# Antibody Fv mutations against a Paenibacillaceae HNH motif protein

Target sequence: MVKRDRNKYYDENRRNKKAAAFYHSKEWISIRLTAMIRDNYLCQNCLDVKRFVNADVVDHTLPISLRWDLRLTLNNLRSLCHACHNAKTAEDKRRYE

Starting Fv: VH: QVQLQQSGADLVRPGASVKLSCTASGFDIRRYFMHWVKQRPEQGLEWIGRIFPVNGDAKYAPKFQDKATLTADTSSNTAYLQLSSLTSEDTAVYYCGRIGIEDSWGQGTTLTVSS VL: DIVMTQSQKLMSTSVGDRVSITCKASQIVFHILAWYQQKPGQSPKPLIYLASNRHTGVPDRFTGSGSGTDFTLTINNVQSDDLADYFCLQLFNLPFTFGAGTKLELK

This is the structural model for those sequences.
Amino acid sequence: MVKRDRNKYYDENRRNKKAAAFYHSKEWISIRLTAMIRDNYLCQNCLDVKRFVNADVVDHTLPISLRWDLRLTLNNLRSLCHACHNAKTAEDKRRYE
Amino acid sequence: QVQLQQSGADLVRPGASVKLSCTASGFDIRRYFMHWVKQRPEQGLEWIGRIFPVNGDAKYAPKFQDKATLTADTSSNTAYLQLSSLTSEDTAVYYCGRIGIEDSWGQGTTLTVSS
Amino acid sequence: DIVMTQSQKLMSTSVGDRVSITCKASQIVFHILAWYQQKPGQSPKPLIYLASNRHTGVPDRFTGSGSGTDFTLTINNVQSDDLADYFCLQLFNLPFTFGAGTKLELK
Repeated sequence: MVKRDRNKYYDENRRNKKAAAFYHSKEWISIRLTAMIRDNYLCQNCLDVKRFVNADVVDHTLPISLRWDLRLTLNNLRSLCHACHNAKTAEDKRRYE
Repeated sequence: QVQLQQSGADLVRPGASVKLSCTASGFDIRRYFMHWVKQRPEQGLEWIGRIFPVNGDAKYAPKFQDKATLTADTSSNTAYLQLSSLTSEDTAVYYCGRIGIEDSWGQGTTLTVSS
Repeated sequence: DIVMTQSQKLMSTSVGDRVSITCKASQIVFHILAWYQQKPGQSPKPLIYLASNRHTGVPDRFTGSGSGTDFTLTINNVQSDDLADYFCLQLFNLPFTFGAGTKLELK
């Protein structure tokens, strides 16, 4: 809880605000729709195992915290159901943190 | 080679119901929304609704909500449009389609409602 | 409902001309707009998806542009085979809605 912990708090808060602003942006709304249409509104991880499940979210394969430059890159986007998205989020924490 | 083959022209009396079919070849309808569109010379093209065949979830334009019923049979790769309580206003050409990035439209079915 | 307005119902042109067909949405539809060509007795033929992408087999003289509310289909070097009705379609919000169409004919 020293200076280092305070700086970590401010950096995380700033990144959280930047991410929130991005997810409300017109650019995100537009590319998210493009990805969903490309993916026929199906969870792509479920489709890979021949299950037809509706997508709930569009996920960044490389998280925006790691690759801000790929936030609007269609090839870095996949449509996922909540279950697959939750599993991917947990895996990202293990791989990148 | 993607194709949508629609059922043939039909002549029906007012008050009847009709069920139009749309059979896909070259793709699996479970992977796509299947759309239906009505065309009349004076009214142009009107979107009726779409169905997600894997679970039967259908959405309709408000003016068709009490007129049209969308169904699908994934085992025969076929989408259906049922029109009820037919009137002369239902005389039109009806198209089925896979609409979006990978568009494919059926040839259309002419429905004539006449006494 | 989002109204799609094609202000020009009929356009007269000559072979070799450049024509622009416009479509205006009553609300923002971003780039989620398609263009179709239709000839008498035929089903609509897809030309453009997502405002600016040509469908397979569509000649490169057909160009889609615009985003938000204002969209244009441009036909360069008009051919006699291009004489048809042209419709826009928004695929952003339910119900999906078509423009009333623009007929392209020879002078």

The target is an HNH endonuclease signature motif containing protein from Paenibacillaceae. The site includes a helical face (Lys26, Ile29, Ser30, Leu33, Thr34, Ile37, Arg38) and a mostly loop patch (Asn40, Tyr41, Leu42, Phe52, Val53, Asn54, plus helical Leu47). At the start, the light chain and CDR-H3 cover the helix, while CDR-H1 and CDR-H2 meet the loops.

Binder residues carry the prefix H: (heavy) or L: (light), and unprefixed residues are the target's. Numbering is sequential along each chain. Nothing here is measured: all structures and effects on binding are computed. Each round mutates the working design, the best so far, and is compared with it.

## Round 1: H:D28E/H:F52G/L:F92L

With H:D28E/H:F52G/L:F92L, predicted binding improves over the starting Fv. Glycine at H:52 in CDR-H2 gives up the ring that lay against target Leu42 and Asn54, but its neighbours fill in: H:Pro53 reaches Leu42, and H:Val54 reaches Val53 and Asn54. L:Leu92 keeps the CDR-L3 contact with Leu33. H:Glu28 loses a marginal contact with target Phe52, and H:Arg31 leaves Leu47.

The repositioned CDR-H2 may account for the gain, though no mutation is tested alone. All three enter the working design.

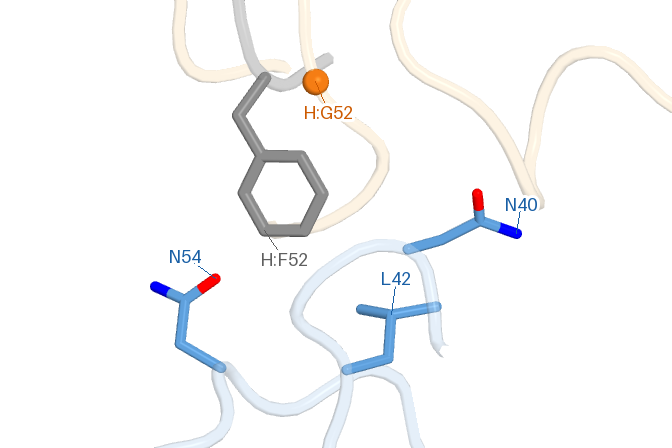
H:F52G beside target Asn40, Leu42 and Asn54, with the old side chain gray, the new one orange and target residues blue. These views use one predicted model apiece and draw its polar contacts as dashes; some don't hold up in repeat predictions, and the text doesn't count them.

## Round 2: H:R31V

Under H:R31V, interaction with the target is predicted to be strongly disfavoured. H:Arg31 in CDR-H1 lies against target Phe52 and hydrogen-bonds through its backbone to Asn40. With valine, the complex cannot be placed reliably. A short, branched side chain probably cannot cover the aromatic ring as arginine does, and it also removes a positive charge. Arginine stays.

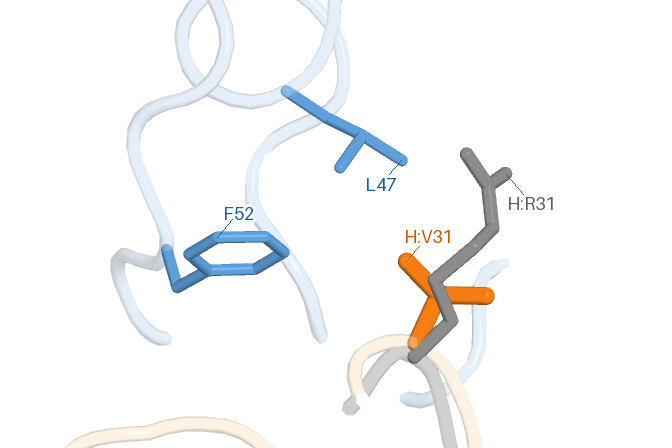
H:R31V with target Leu47 and Phe52.

## Round 3: H:F33H/H:G52F

In a word, the prediction for H:F33H/H:G52F is better. H:His33 keeps the ring contact with target Tyr41 and adds a hydrogen bond to Asn54, which phenylalanine's side chain cannot make. The restored H:Phe52 spans target Leu42, Phe52, Val53 and Asn54, more than it covered originally. L:Phe30 also picks up Lys26 and Ser30.

The H:Arg31 backbone bond to Asn40 disappears, as do the H:Pro53 contact with Leu42 and the H:Val54 contact with Val53. A polar ring beside a hydrophobic one seems to suit this mixed surface, and both are kept.

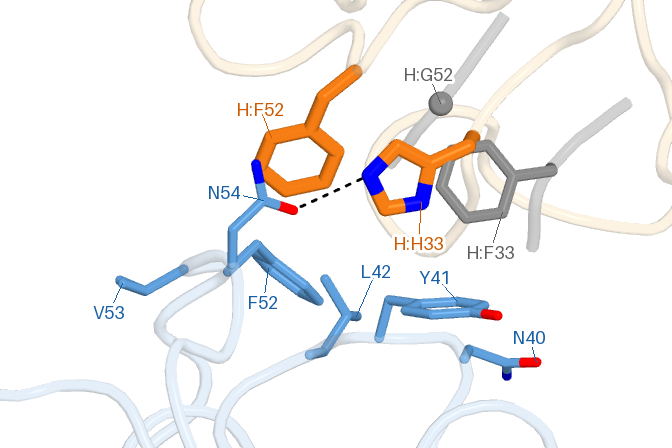
H:F33H/H:G52F among target Asn40, Tyr41, Leu42, Phe52, Val53 and Asn54.

## Round 4: H:F52Y/L:I28F

If the binder takes H:F52Y/L:I28F, its complex is expected to form less readily. H:Tyr52 holds target Leu42, Phe52 and Asn54 but loses Val53, perhaps because the added hydroxyl displaces the ring. In CDR-L1, L:Ile28 only grazes Lys26, and phenylalanine finds no lasting partner. Either change could be responsible, and neither is kept.

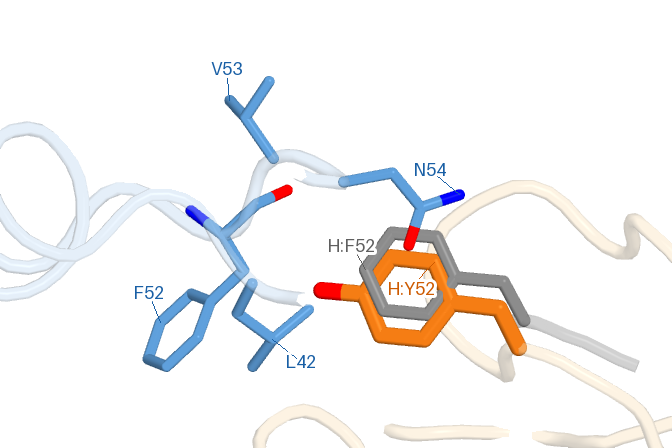
H:F52Y with target Leu42, Phe52, Val53 and Asn54.

## Round 5: H:H33Q/L:H31N

H:H33Q/L:H31N leaves the modelled hold on the target looser. H:Gln33 still touches Tyr41 but loses the hydrogen bond to Asn54. L:Asn31 bonds to Ser30 alone, whereas L:His31 rests against Ser30 and bonds to both it and Thr34. H:Phe52 also slips off target Phe52.

Amides can hydrogen-bond, but here they apparently lack the geometry of the imidazole rings. Both histidines stay.

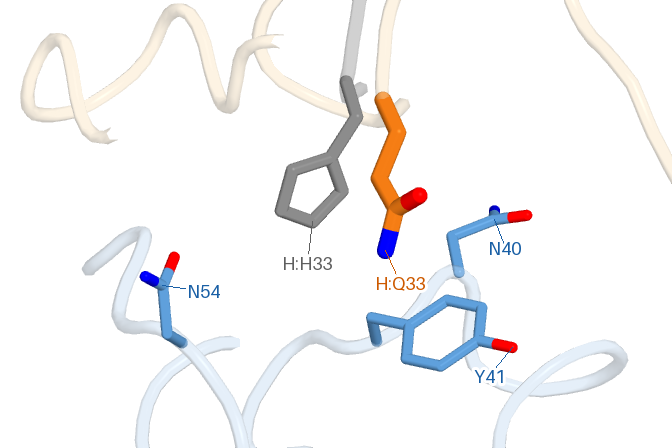
H:H33Q near target Asn40, Tyr41 and Asn54.

## Round 6: L:L92F

For L:L92F, predicted binding improves relative to the working design. Leucine touches only target Leu33, while phenylalanine also reaches Ile29, one helical turn away. The larger ring plausibly buries more of this hydrophobic stripe.

As a lone mutation it earns the credit, and it suggests that round 1 gained despite L:F92L. The reversion is carried forward.

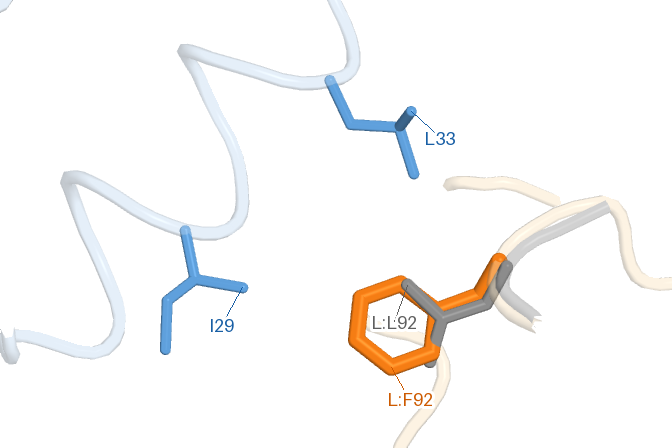
L:L92F against target Ile29 and Leu33.

## Round 7: H:R31N/H:F52Y/H:D57Q

Under H:R31N/H:F52Y/H:D57Q, the computed interaction is heavily disfavoured. The mutations replace the arginine lying on target Phe52, the ring spanning the loop patch and an aspartate that skims Asn54. No dependable arrangement of the complex emerges.

H:Tyr52 still allowed one in round 4, whereas losing H:Arg31 in round 2 did not, so H:R31N is a reasonable but unproven suspect. All are dropped.

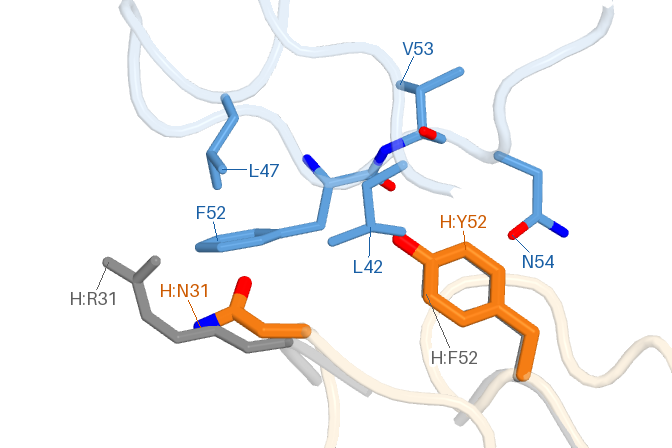
H:F52Y/H:R31N laid onto the earlier design's pose, with target Leu42, Leu47, Phe52, Val53 and Asn54.

## Round 8: H:R30I/L:I32M

The forecast for H:R30I/L:I32M comes down to much worse. In the working design, H:Arg30 leans on target Phe52 and L:Ile32 bridges Leu33 and Ile37. The variant's position on the target is uncertain, so its contacts cannot be read. Shortening one side chain and making the other more flexible may disturb both ends of the site. Neither is adopted.

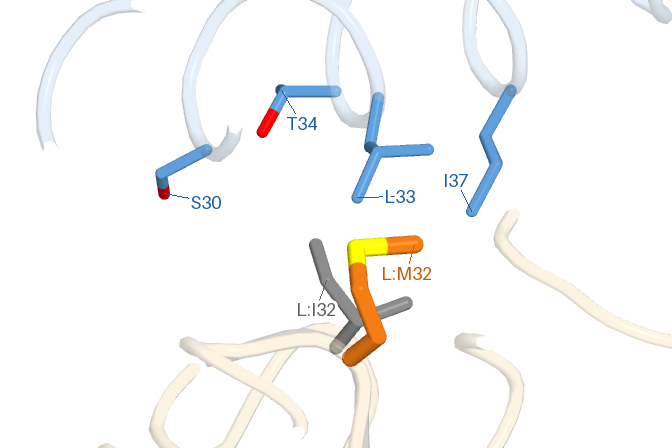
L:I32M beside target Ser30, Leu33, Thr34 and Ile37.

## Round 9: H:Y32F/L:N93E/L:F96W

Given H:Y32F/L:N93E/L:F96W, the complex is predicted to form more readily. H:Phe32 sits against target Asn40 as the tyrosine did, so the hydroxyl appears dispensable. CDR-L3 positions L:93 and L:96 have no stable target contact before or after.

The contacts do not explain this gain. Loop support or altered charge might contribute. All three join the working design.

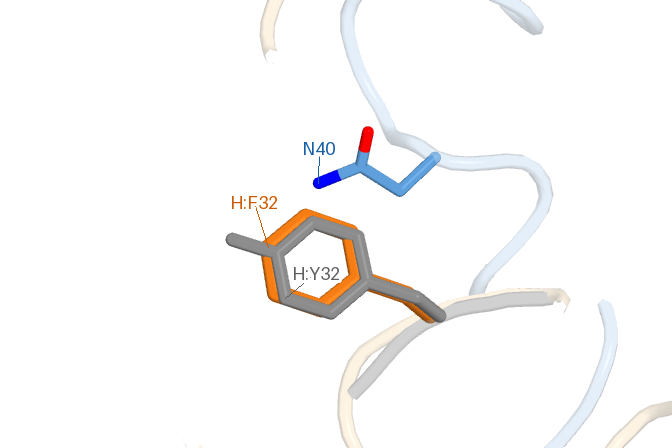
H:Y32F next to target Asn40.

## Round 10: L:F30W/L:I32L

L:F30W/L:I32L makes the predicted grip far looser. L:Trp30 hydrogen-bonds to the backbone of target Lys26 and touches Lys26, Glu27 and Ser30, but abandons Ile29. L:Leu32 keeps Leu33 and loses Ile37.

Both CDR-L1 positions give up a hydrophobic partner, and the new hydrogen bond evidently does not compensate. The pair is discarded.

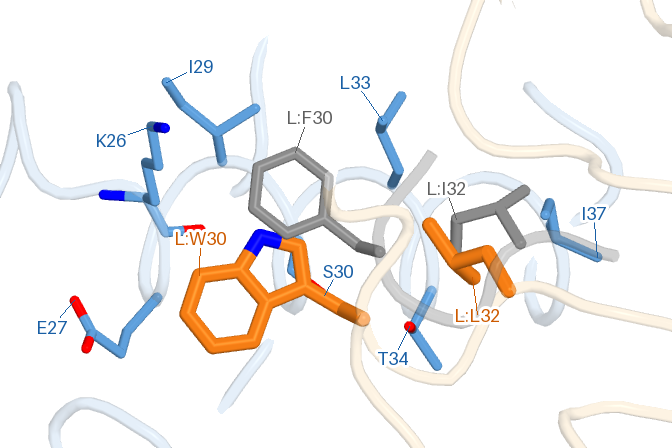
L:F30W/L:I32L along target Lys26, Glu27, Ile29, Ser30, Leu33, Thr34 and Ile37.

## Round 11: H:F32L/H:E102D/L:I32M

With H:F32L/H:E102D/L:I32M, modelled binding deteriorates sharply. H:Leu32 still meets target Asn40, while the shorter H:Asp102 in CDR-H3 loses glutamate's faint contact with it. L:Met32 keeps Leu33 but trades Ile37 for Thr34, and L:His31 gains contact with Ser30.

Like leucine, methionine at L:32 misses Ile37, which suggests that isoleucine's shape matters, although the heavy-chain mutations may share the blame. None is retained.

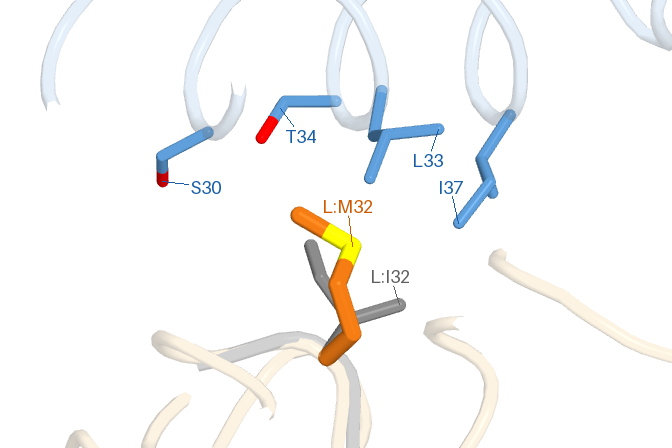
L:I32M with target Ser30, Leu33, Thr34 and Ile37.

## Round 12: H:F52L/L:F30Y/L:L91F

Under H:F52L/L:F30Y/L:L91F, interaction is expected to be far less favourable. Leucine replaces the ring on the target's loop patch, tyrosine adds a hydroxyl to the ring beside Ile29, and phenylalanine enlarges a residue that just brushes Leu33. No trustworthy binding geometry results, so lost coverage and crowding are only possible causes. The working design stands.

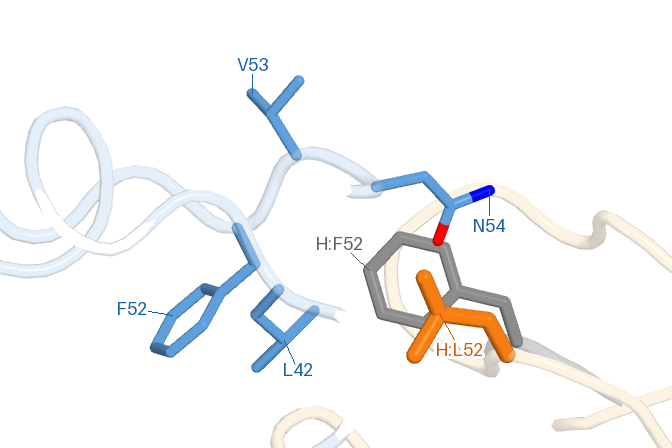
H:F52L with target Leu42, Phe52, Val53 and Asn54.

## Round 13: H:V54L/H:I101Y/L:F30G

In short, H:V54L/H:I101Y/L:F30G is predicted to be much worse. Glycine removes the L:30 side chain that covers target Lys26, Ile29 and Ser30. Tyrosine may be too bulky where H:Ile101 fits against Ile37 and Arg38, while H:Val54 has only a glancing contact with target Phe52 to lose. The variant cannot be positioned with confidence and is set aside.

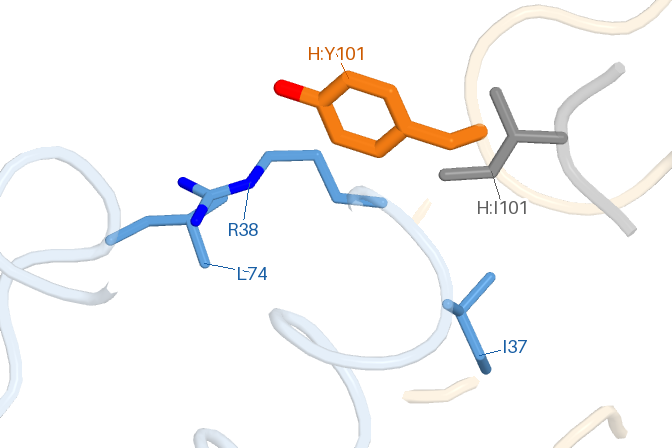
H:I101Y near target Ile37, Arg38 and Leu74.

## Round 14: H:H33F/H:F52L/L:L50I

If the binder carries H:H33F/H:F52L/L:L50I, the complex is predicted to form far less readily. H:Phe33 cannot make histidine's bond to target Asn54, and H:Leu52 offers the loops less surface. L:Leu50 in CDR-L2 sits at the fringe of Thr34 and Ile37.

The variant's placement is unresolved. Earlier designs tolerated H:Phe33, even beside H:Gly52, so the missing bond is unlikely to be the whole cause. Nothing is carried forward.

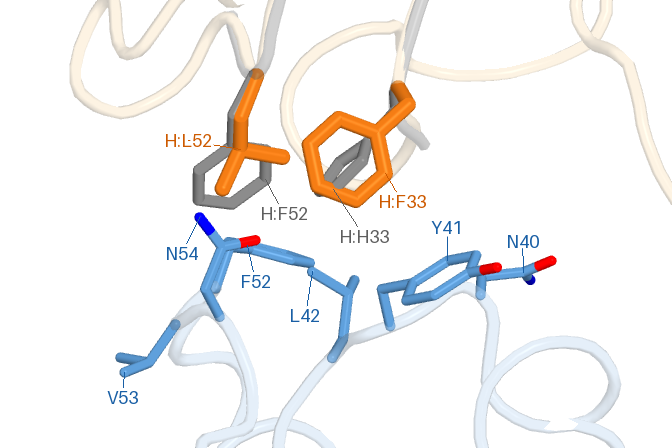
H:F52L/H:H33F laid onto the earlier design's pose, with target Asn40, Tyr41, Leu42, Phe52, Val53 and Asn54.

## Round 15: H:F52R/L:F30Q/L:F92Y

H:F52R/L:F30Q/L:F92Y leaves the computed hold much weaker. Three contacting phenylalanines become more polar: H:52 by target Leu42 and Val53, L:30 by Ile29, and L:92 by Ile29 and Leu33. Burying charged or polar groups against these side chains is probably costly, but there is no reliable structure to check. The phenylalanines stay.

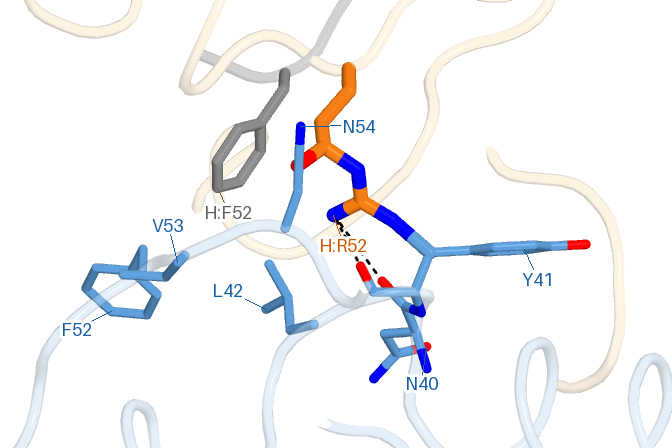
H:F52R among target Asn40, Tyr41, Leu42, Phe52, Val53 and Asn54.

## Round 16: H:F52M/H:D57T/L:F30W

For H:F52M/H:D57T/L:F30W, predicted binding deteriorates severely. Flexible methionine replaces the ring on the loop patch, threonine changes a peripheral neighbour of target Asn54, and L:Trp30 returns, having missed Ile29 in round 10. The binding mode is again uncertain. Both patches may suffer, and the mutations are dropped.

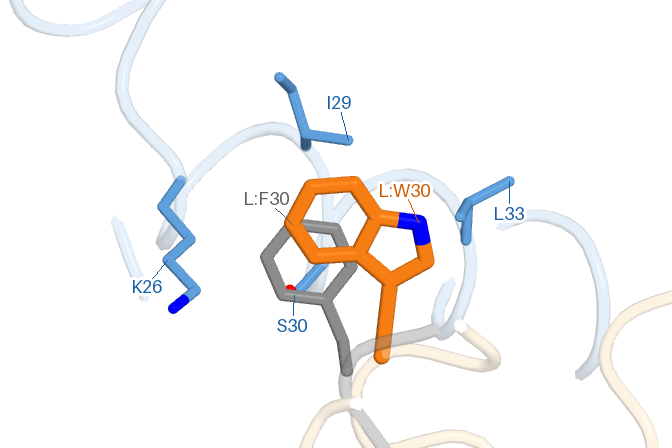
L:F30W with target Lys26, Ile29, Ser30 and Leu33.

## Round 17: H:R30M/H:I101T

Under H:R30M/H:I101T, interaction is predicted to be disfavoured. H:Met30 preserves arginine's contact with target Phe52, so a long uncharged chain can reach it. The smaller, more polar H:Thr101 only grazes Ile37 and Arg38, and L:Ile32 loses Ile37 too. Uncovering Ile37 is the likelier cost, though the two mutations are not separated. Neither is kept.

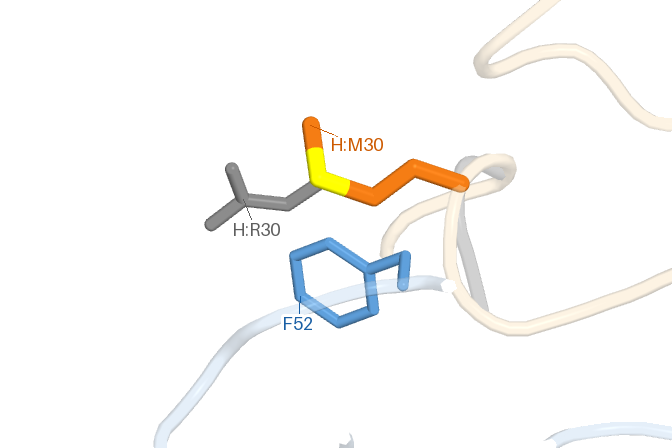
H:R30M beside target Phe52.

## Final design

The best design overall comes from round 9: VH: QVQLQQSGADLVRPGASVKLSCTASGFEIRRFHMHWVKQRPEQGLEWIGRIFPVNGDAKYAPKFQDKATLTADTSSNTAYLQLSSLTSEDTAVYYCGRIGIEDSWGQGTTLTVSS VL: DIVMTQSQKLMSTSVGDRVSITCKASQIVFHILAWYQQKPGQSPKPLIYLASNRHTGVPDRFTGSGSGTDFTLTINNVQSDDLADYFCLQLFELPWTFGAGTKLELK

It differs from the start by H:D28E/H:Y32F/H:F33H/L:N93E/L:F96W, since H:52 and L:92 both return to phenylalanine. Its predicted binding is far better than the starting Fv's, and its interface is modelled with confidence.

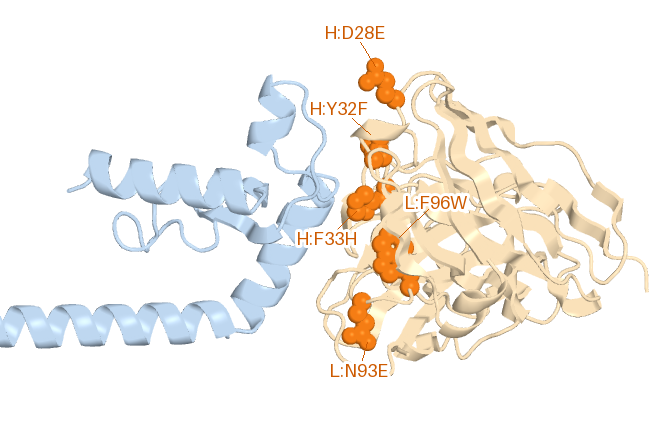
The final complex, with the target pale blue, the binder pale orange and side chains that differ from the start as orange spheres.

## What the target wants

On the helix, the predictions favour close hydrophobic coverage of Ile29, Leu33 and Ile37. That means phenylalanine at L:30 and L:92, and isoleucine at L:32 and H:101. L:His31 supplies hydrogen bonds to Ser30 and Thr34.

On the loops, they favour H:Phe52 across target Leu42, Phe52, Val53 and Asn54, paired with H:His33 against Tyr41 and bonded to Asn54. H:Phe32 meets Asn40, while the long side chains of H:Arg30 and H:Arg31 lie against target Phe52.

The predictions argue against shortening H:Arg31, swapping the histidines for amides, making the contacting phenylalanines more polar, or uncovering Ile29 or Ile37, even in exchange for a hydrogen bond. Only H:R31V and L:L92F are tested alone, so the other preferences are inferred from combinations.